The target is a phosphoesterase from the Patescibacteria group.

Target sequence: MKIGVISDTHDNITNLDKAFKILHQQKVKLVFHCGDLSAPFAINWFKKLKIPVKAVFGNNEGDKVNILARIKRNKVDFVYAPKQGLMWDLKLKNKRIAVFHGHQQELTNTIVNSALFDLVFTGHTHIDHIKKVKNSLWINPGCICGWAGLDIKPVKPSLGIVDLSNLKSRIIYL

Starting minibinder: MRERIIRYAERRFGLSPEWILIIRLFLRKNRKGRRRMYQYVKKRSKKPGLRPLYRAISALLKL

Predicted starting complex, target first:
């Protein structure tokens, strides 16, 4: 079972279209969105994906009420985590997976170093990585938006792919 | 039962919802895992946000 990991879309629908092509080419069955969508109109774009999305909120969703309303109205297969959209804690193919945005550094450090998860997916930094920490594989898929920081410096947009059968993971640049 | 322990930790130590997620994870660990998590948090207890978590985890280890 292949899963896709994306984050930090920040309303860049052009790059989101590029990501959707790659996700289909990779034959992913489920996508995690690690937060910072960020505006309600971006939900309309996800209707084209036709792959289930499990999402968390980041620190930049300004209109969560209308994000949730558009998901329902447009019948998009896009669902936020329970308990205020903060974190997915789930098991797929006997792998324990945590998904959260990661905008509180010490929260992230505590979860990643907890050894509770096989996979930890975060966003927020806009900088991709795949890191092994103890027995956990910590993946940031990078950003869809193509920029980072308060200075809005260009970064190459990216996404993550994980094969749950063997935990082989890679970053694909758009 | 876990929800009562979590509500106790929230009220007693003033934890925000994000840090309550850590308490939930702590309660799922066995004794050895709880000890490891305690040691990690203890070493970092002066960092912002970790002092209330350290106090909560310390109290929960005694139960």
């Amino acid at each position: 079972m292949k899963i896709g990991v994306i984050s930090d879309t920040h309303d860049n629908i052009t790059n989101l279209d590029k990501a959707f092509k790659i996700l289909h080419q990779q034959k992913v069955k489920l996508v995690f969105h690690c937060g910072d969508l960020s505006a309600p109109f971006a939900i309309n774009w996800f209707k084209k994906l036709k792959i289930p999305v499990k999402a968390v909120f980041g620190n930049n969703e300004g209109d969560k009420v209308n994000i949730l309303a558009r998901i329902k109205r447009n019948k998009v297969d896009f669902v936020y985590a329970p308990k205020q959209g903060l974190m997915w804690d789930l098991k797929l193919k006997n792998k324990r997976i945590a998904v959260f945005h990661g905008h509180q550094q010490e929260l992230t450090n505590t979860i990643v170093n907890s050894a509770l998860f096989d996979l930890v997916f975060t966003g927020h930094t806009h900088i991709d990585h795949i890191k092994k920490v103890k027995n956990s594989l910590w993946i940031n898929p990078g950003c869809i938006c193509g920029w980072a920081g308060l200075d809005i410096k260009p970064v190459k947009p990216s996404l993550g792919i994980v094969d749950l059968s063997n935990l082989k993971s890679r970053i694909i640049y758009l | 039962m876990r929800e009562r322990i979590i509500r106790y930790a929230e009220r007693r130590f003033g934890l925000s919802p994000e840090w309550i997620l850590i308490i939930r994870l702590f309660l799922r660990k066995n004794r050895k895992g709880r000890r490891r998590m305690y040691q990690y948090v203890k070493k970092r207890s002066k960092k912002p946000g970790l002092r209330p978590l350290y106090r909560a985890i310390s109290a929960l280890l005694k139960l």

All structures and binding effects described here are computed predictions, not measurements.

## Mutant 1: Position 25

The binder's Leu25, on helix 2, rests against the target's Met87, Leu116 and Phe117. What happens on changing leucine 25 to valine?

Prediction: The substitution is expected to be harmless but no improvement, so the starting design remains the incumbent, the best so far. Valine's placement is uncertain, leaving it unclear how the shorter side chain meets this hydrophobic patch.

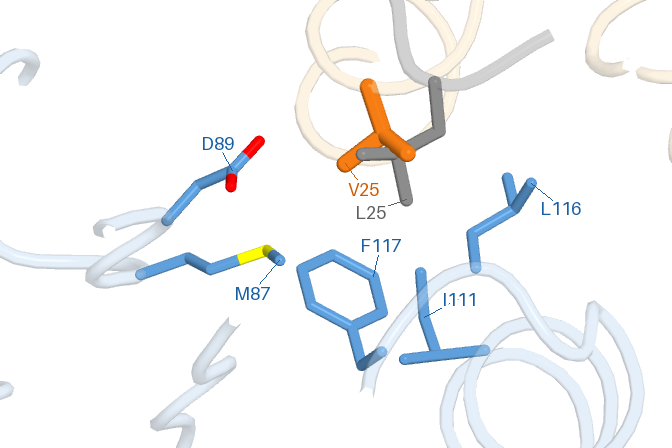
Leucine 25 (old side chain, gray) to valine (new, orange), with target residues including Met87, Leu116 and Phe117 in blue. Each close-up shows one of several predicted models, with close polar atoms joined by dashes; the discussion ignores those that don't recur across predictions.

## Mutant 2: Position 28

Arg28, on binder helix 2, forms a salt bridge with the target's Asp89 but lies near its positively charged Arg96. Does changing arginine 28 to lysine matter?

Prediction: Computed binding hardly moves, and the incumbent stays. Lysine keeps the salt bridge and avoids the close approach to Arg96, so either positive side chain seems to serve.

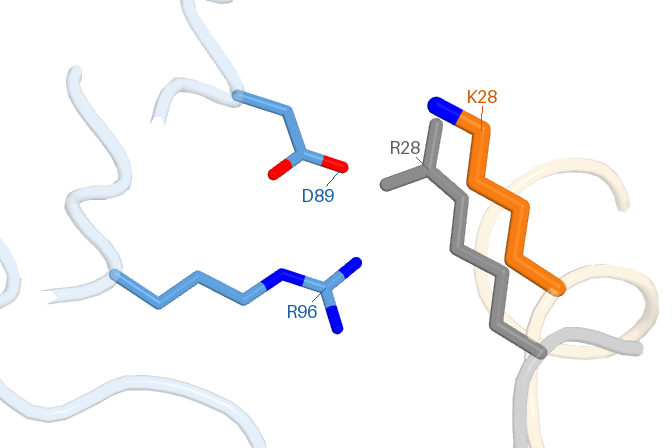
Arginine 28 to lysine, beside the target's Asp89 and Arg96.

## Mutant 3: Positions 25 and 40

Binder Leu25 touches the target's Met87, Leu116 and Phe117, while Tyr40, on binder helix 3, lies against target Asn109, Thr110 and Asn113. What comes of changing leucine 25 to methionine and tyrosine 40 to glycine?

Prediction: The pair is predicted to destabilize the complex and is dropped. Neither new residue can be placed reliably. Glycine removes a broad packing surface and tends to weaken helices, a plausible cause, though methionine may contribute.

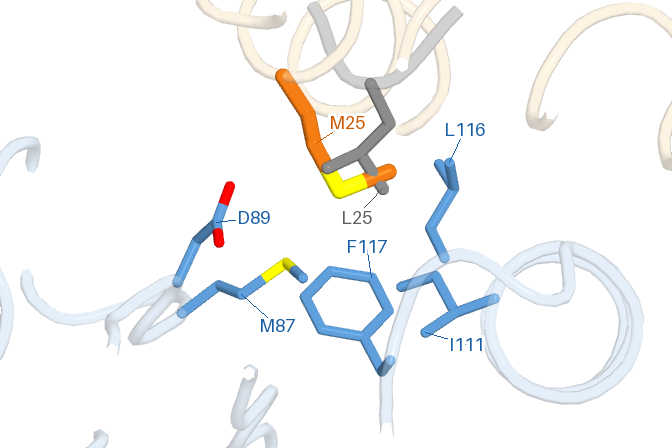
Leucine 25 to methionine, near the target's Met87, Leu116 and Phe117.

## Mutant 4: Position 17

Pro17, on binder helix 2, only grazes the target's Gln84 and Leu86. How does the complex respond to changing proline 17 to aspartate?

Prediction: Its modelled stability is about the same, and proline stays. Aspartate's position is unresolved, but a site with so little contact may simply have little influence.

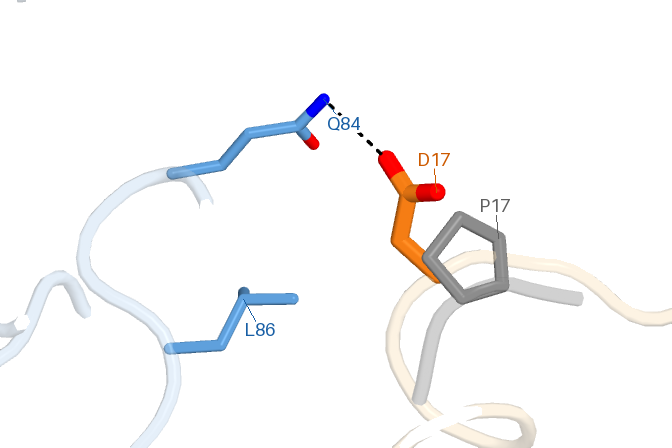
Proline 17 to aspartate, with the target's Gln84 and Leu86.

## Mutant 5: Positions 25 and 29

Binder Leu25 sits on the target's Met87, Leu116 and Phe117. Lys29, in the following loop, touches target Ser114 and Leu116 and hydrogen-bonds to the Ser114 backbone. What about leucine 25 to valine together with lysine 29 to alanine?

Prediction: This mutant is predicted to boost binding and becomes the incumbent. Val25 keeps Met87 and Phe117, while Ala29 covers Leu116. Elsewhere, binder Arg36 gains contact with target Ser114 and Ala115, and binder Arg44 loses its salt bridge to target Glu106. Since valine alone was neutral, alanine seems to make the difference, by itself or with valine, perhaps by letting the surfaces settle closer.

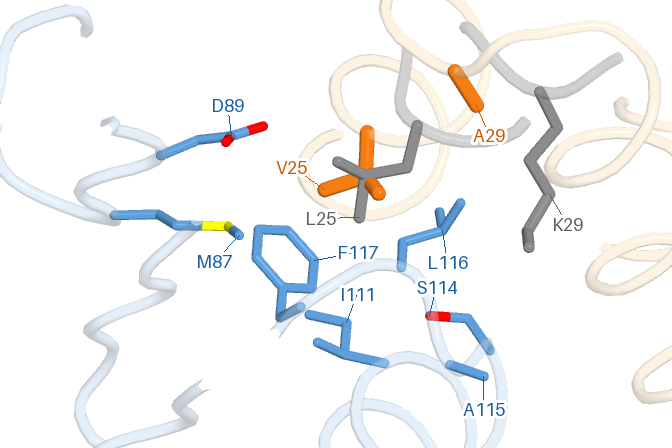
Leucine 25 to valine and lysine 29 to alanine, near the target's Met87, Ser114, Leu116 and Phe117.

## Mutant 6: Position 18

Glu18, on binder helix 2, leans against the target's Gln104. What is the effect of shortening glutamate 18 to aspartate?

Prediction: The substitution is predicted to be harmless, but it is not carried forward. Aspartate keeps the contact and adds a hydrogen bond to Gln104. That bond may do little more than replace one with water.

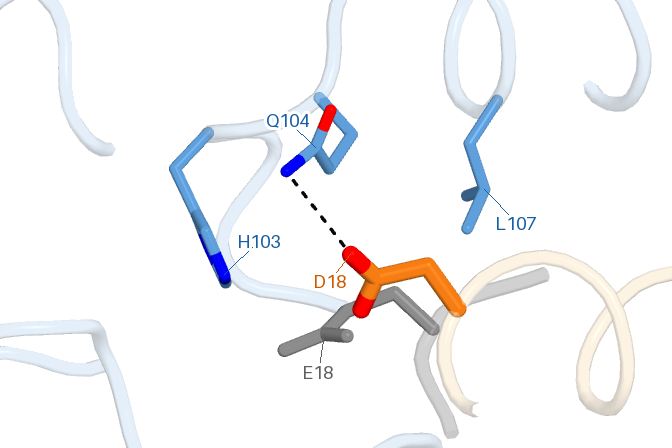
Glutamate 18 to aspartate, with the target's His103, Gln104 and Leu107.

## Mutant 7: Position 21

Leu21, on binder helix 2, nestles among the target's Leu86, Met87 and Leu107. How does leucine 21 to methionine fare?

Prediction: Methionine is predicted to stabilize the complex and joins the incumbent. It keeps all three contacts and reaches the target's Phe100, while binder Val25 picks up target Ile111. A longer, unbranched side chain probably follows this hydrophobic surface more closely.

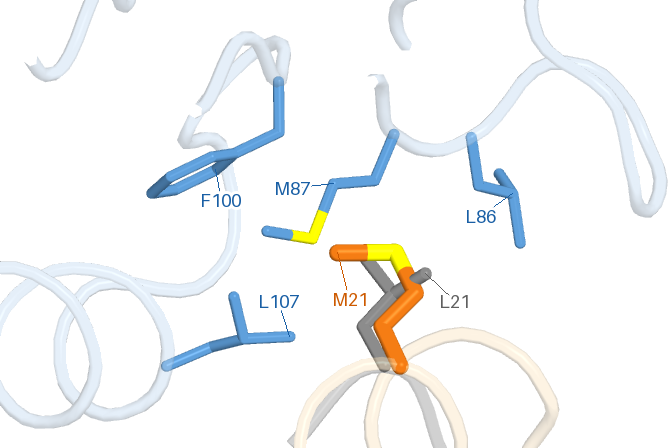
Leucine 21 to methionine, among the target's Leu86, Met87, Phe100 and Leu107.

## Mutant 8: Positions 28 and 40

Binder Arg28 holds the target's Asp89 through a salt bridge and a backbone hydrogen bond, close to target Arg96. Binder Tyr40 covers the target's Asn109, Thr110 and Asn113. What follows from changing arginine 28 to lysine and tyrosine 40 to phenylalanine?

Prediction: Together they are predicted to be helpful, and both are kept. Lys28 retains the salt bridge, shedding the backbone bond and the approach to Arg96. Phe40 touches the same three residues, suggesting the hydroxyl is dispensable. Lysine's earlier neutrality hints at phenylalanine as the source, but that test used a different incumbent.

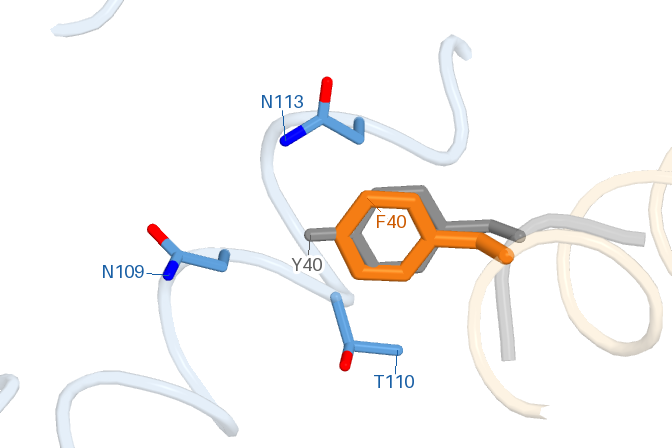
Tyrosine 40 to phenylalanine, against the target's Asn109, Thr110 and Asn113.

## Mutant 9: Position 22

Ile22, on binder helix 2, meets a target helix at Leu107, Thr110 and Ile111. What does trimming isoleucine 22 to valine do?

Prediction: It is predicted to boost binding, giving a new incumbent. Valine gives up Thr110 but keeps both hydrophobic partners. Binder Trp19 gains a hydrogen bond to target Gln104, and binder Glu18 now touches target Leu86, although binder Lys28 moves near target Arg96. The smaller side chain may let the helix seat more comfortably.

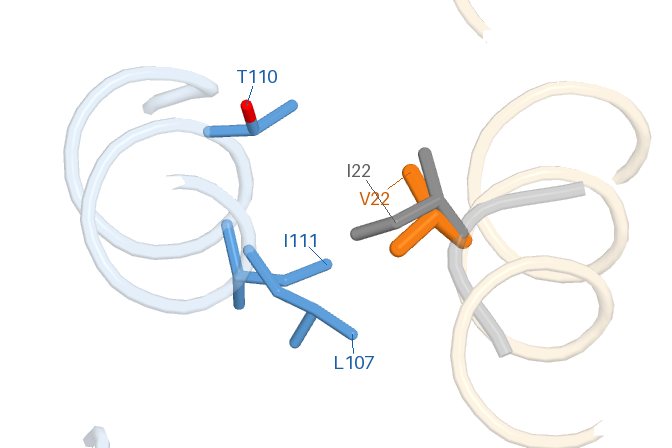
Isoleucine 22 to valine, facing the target's Leu107, Thr110 and Ile111.

## Mutant 10: Positions 22 and 24

On binder helix 2, Val22 touches the target's Leu107 and Ile111, and Arg24 lies against the target's Lys83 despite their like charges. What results from changing valine 22 to isoleucine and arginine 24 to glutamate?

Prediction: The pair is predicted to destabilize the complex severely and is discarded. Ile22 regains target Thr110 and Glu24 forms a salt bridge with Lys83, so the contacts do not explain the loss. Undoing the helpful valine probably accounts for some of it, while the charge reversal is not tested alone.

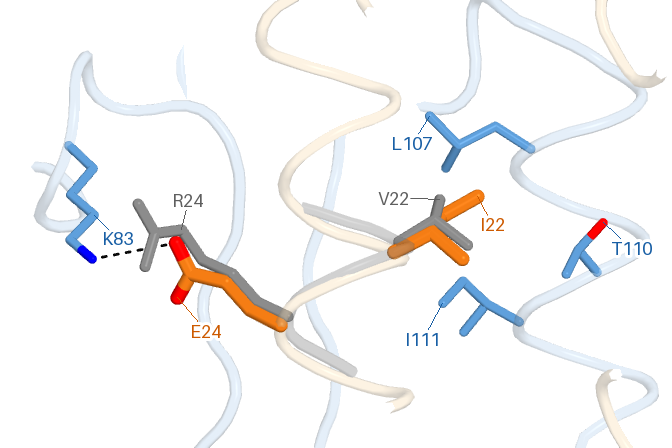
Valine 22 to isoleucine and arginine 24 to glutamate, with the target's Lys83, Leu107, Thr110 and Ile111.

## Mutant 11: Positions 19 and 40

Trp19, on binder helix 2, hydrogen-bonds to the target's Gln104 and touches its Glu106 and Leu107. Binder Phe40 covers target Asn109, Thr110 and Asn113. What happens with tryptophan 19 to glutamine and phenylalanine 40 to glutamine?

Prediction: Losing both aromatic side chains is predicted to be harmless overall, and the incumbent stands. Gln19 keeps only Leu107, and Gln40 keeps Thr110 and Asn113. Other contacts shift in both directions, so gains and losses may cancel.

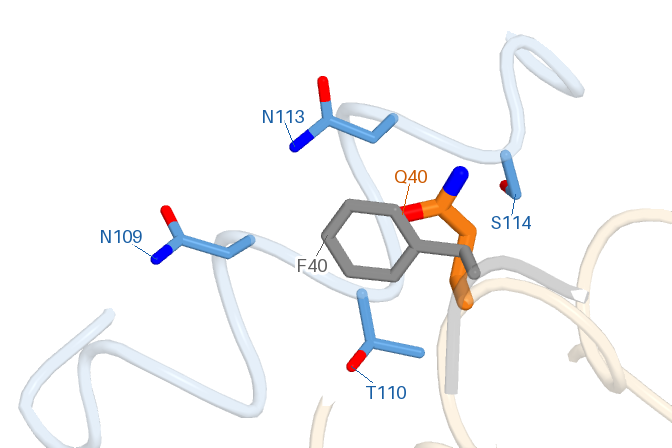
Phenylalanine 40 to glutamine, beside the target's Asn109, Thr110, Asn113 and Ser114.

## Mutant 12: Positions 18 and 44

Binder Glu18 now touches the target's Leu86 and hydrogen-bonds to its His103 and Gln104. Arg44, on binder helix 3, again has a salt bridge to target Glu106. How do glutamate 18 to glutamine and arginine 44 to serine affect binding?

Prediction: They are expected to diminish it, and neither is kept. Gln18 rests on Gln104 without either hydrogen bond, and Ser44 makes no lasting contact with the target. The lost polar interactions at either site, or both, could be responsible.

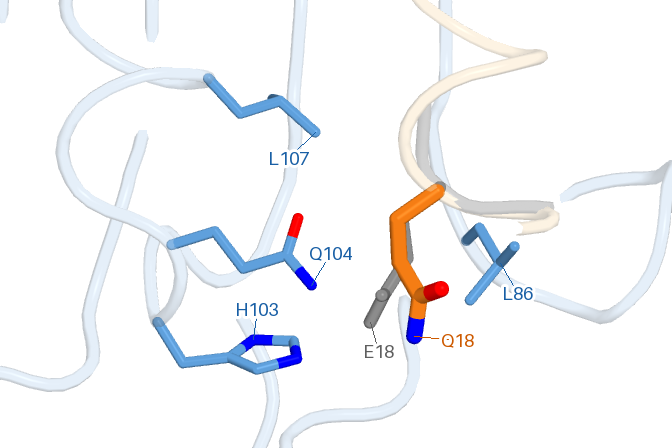
Glutamate 18 to glutamine, near the target's Leu86, His103 and Gln104.

## Mutant 13: Positions 28 and 53

Binder Lys28 pairs with the target's Asp89 near its Arg96, while Leu53, on binder helix 4, just brushes target Thr110. What about lysine 28 to histidine plus leucine 53 to threonine?

Prediction: This combination is predicted to be harmful and is set aside. His28 loses the salt bridge and only skims Arg96, while Thr53 has no persistent target contact. Histidine, shorter and mostly uncharged, is probably a poor partner for Asp89, though threonine could also disturb the binder's own packing.

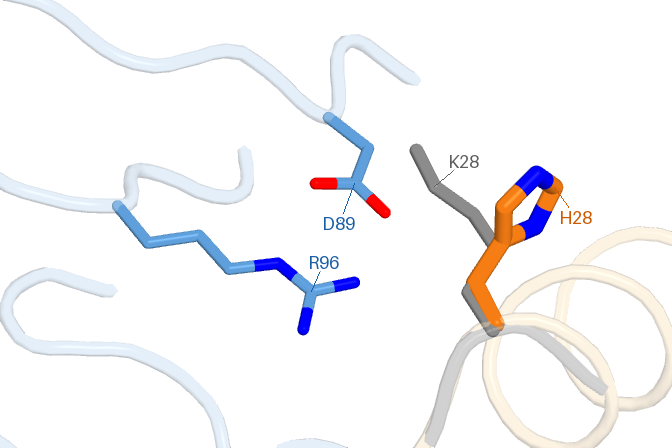
Lysine 28 to histidine, with the target's Asp89 and Arg96.

## Mutant 14: Position 47

Lys47, in a binder loop, lies against the target's Glu106. Does changing lysine 47 to glycine make a difference?

Prediction: Glycine is predicted to diminish binding, so lysine stays. The contact with Glu106 disappears. Removing a positive charge near that acid and loosening the loop could both play a part.

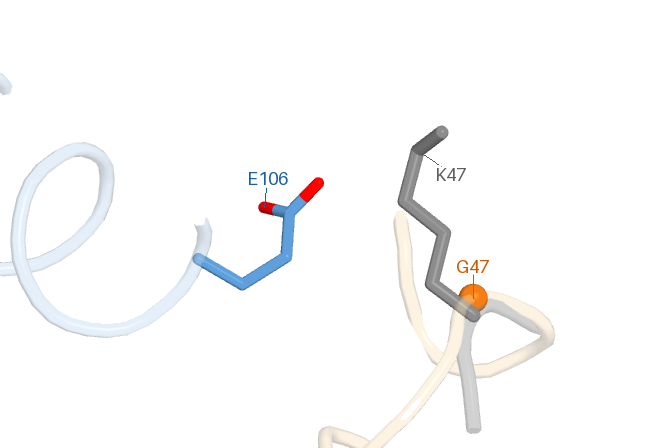
Lysine 47 to glycine, next to the target's Glu106.

## Mutant 15: Positions 19 and 30

Binder Trp19 touches the target's Glu106 and Leu107 and hydrogen-bonds to its Gln104, whereas Asn30, in a binder loop, has no regular target partner. What comes of tryptophan 19 to glutamine with asparagine 30 to aspartate?

Prediction: The mutant is predicted to stabilize the complex and takes over as incumbent. Gln19 keeps only Leu107, and Asp30 grazes target Leu116. Binder Glu18 shifts its packing from target Leu86 to Gln104, binder Met21 regains a lapsed contact with target Phe100, and binder Val41 meets target Thr110. The benefit may lie in this wider adjustment, with neither substitution isolated as the cause.

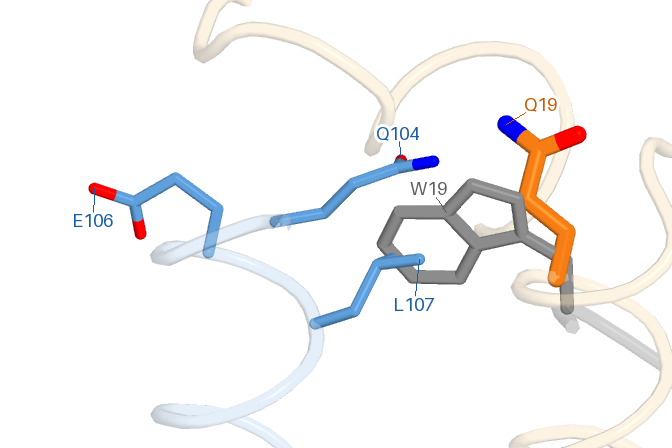
Tryptophan 19 to glutamine, beside the target's Gln104, Glu106 and Leu107.

## Mutant 16: Positions 6 and 46

Neither Ile6, on binder helix 1, nor Lys46, in a binder loop, consistently touches the target. What do isoleucine 6 to alanine and lysine 46 to histidine change?

Prediction: Computed binding is essentially level, and the incumbent holds. Both new residues stay off the interface. Binder Glu3 gains contact with target Lys83, apparently to little effect.

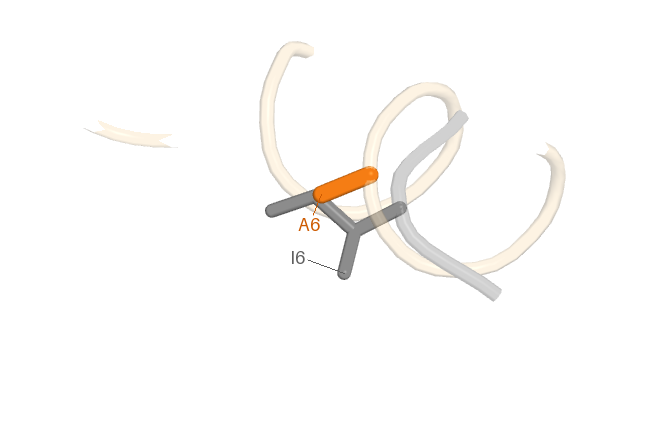
Isoleucine 6 to alanine, with no target residue near enough to show.

## Mutant 17: Position 32

Lys32, on binder helix 3, has no sustained contact with the target. How does lysine 32 to alanine fare?

Prediction: It is predicted to be harmless, with no gain to carry forward. Alanine does not engage the target either, which probably explains the indifference.

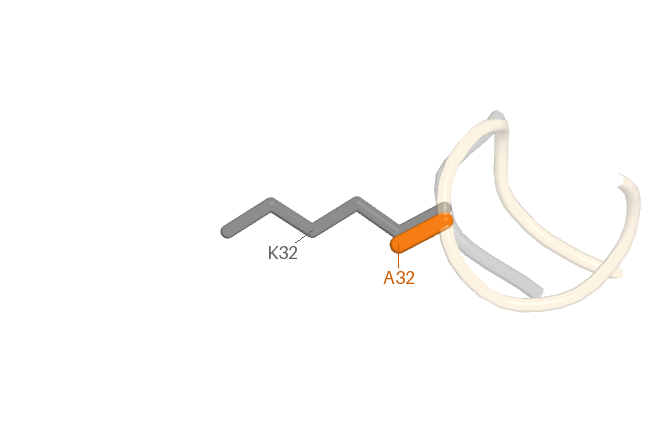
Lysine 32 to alanine, with no target residue in range.

## Mutant 18: Positions 37 and 57

Met37, on binder helix 3, touches the target's Ser114, while Ile57, on binder helix 4, sits off the interface. What is the effect of methionine 37 to leucine and isoleucine 57 to phenylalanine?

Prediction: The complex is expected to be about as stable as before, and neither is adopted. Leu37 keeps Ser114 and adds target Thr110, while Phe57 finds no target partner. The extra contact brings no evident net benefit.

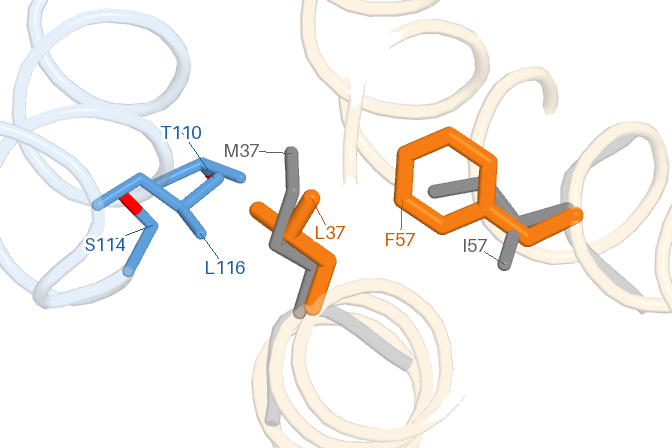
Methionine 37 to leucine and isoleucine 57 to phenylalanine, with the target's Thr110, Ser114 and Leu116.

## Mutant 19: Positions 21 and 40

Binder Met21 fits against the target's Leu86, Met87 and Phe100, and binder Phe40 against its Asn109, Thr110 and Asn113. What happens with methionine 21 to tryptophan and phenylalanine 40 to glutamine?

Prediction: The pair is predicted to be harmful, so the incumbent remains. Trp21 loses Phe100, Gln40 loses Asn109, and binder Glu18 loses its hydrogen bond to target His103. Gln40 was tolerated in mutant 11, which casts suspicion on the bulky, rigid tryptophan without isolating it.

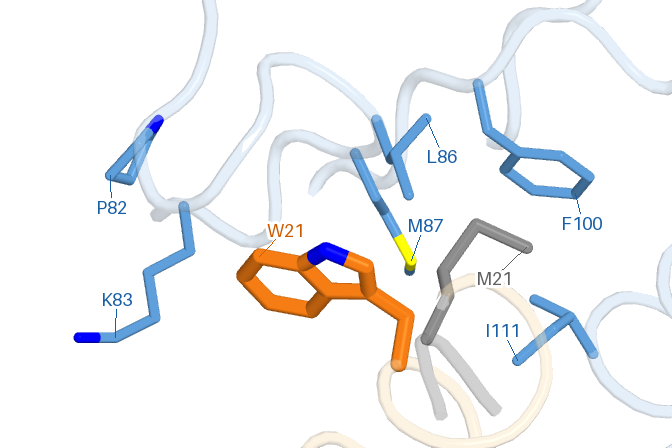
Methionine 21 to tryptophan, among target residues including Leu86, Met87 and Phe100.

## What this target wants

The best design overall is mutant 15, predicted to bind far better than the start. Its substitutions leave it with Gln19, Met21, Val22, Val25, Lys28, Ala29, Asp30 and Phe40.

Final minibinder: MRERIIRYAERRFGLSPEQIMVIRVFLKADRKGRRRMYQFVKKRSKKPGLRPLYRAISALLKL

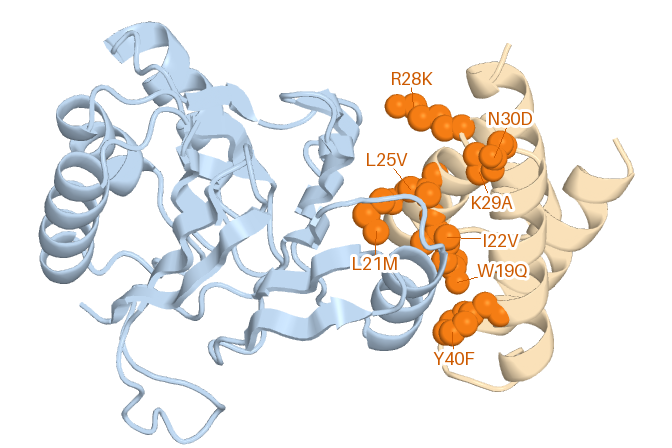
The final complex, with the target pale blue, the binder pale orange and side chains that differ from the start as orange spheres.

The predictions favor a hydrophobic center on binder helix 2, where fit matters more than bulk. In the confidently modelled final interface, a flexible methionine at 21 meets the target's Leu86, Met87 and Phe100. Compact valines at 22 and 25 together cover target Met87, Leu107, Ile111 and Phe117, and a small alanine at loop position 29 sits on target Leu116.

Around that center, they favor keeping polar partners: an acidic side chain at 18 by the target's His103 and Gln104, lysine or arginine at 28 for its Asp89, and lysine at 47 by its Glu106. Binder helix 3 adds Arg36, Met37, Phe40 and Val41 along the target's stretch from Asn109 to Ala115. Phenylalanine suits position 40, although glutamine is tolerated in one pairing, and position 19 does not appear to need a ring.

The predictions argue against glycine at 47 and prefer valine to isoleucine at 22. On the weaker evidence of paired substitutions, they also discourage tryptophan at 21, glutamate at 24, histidine at 28, glycine at 40, and removing the charges at 18 and 44 together.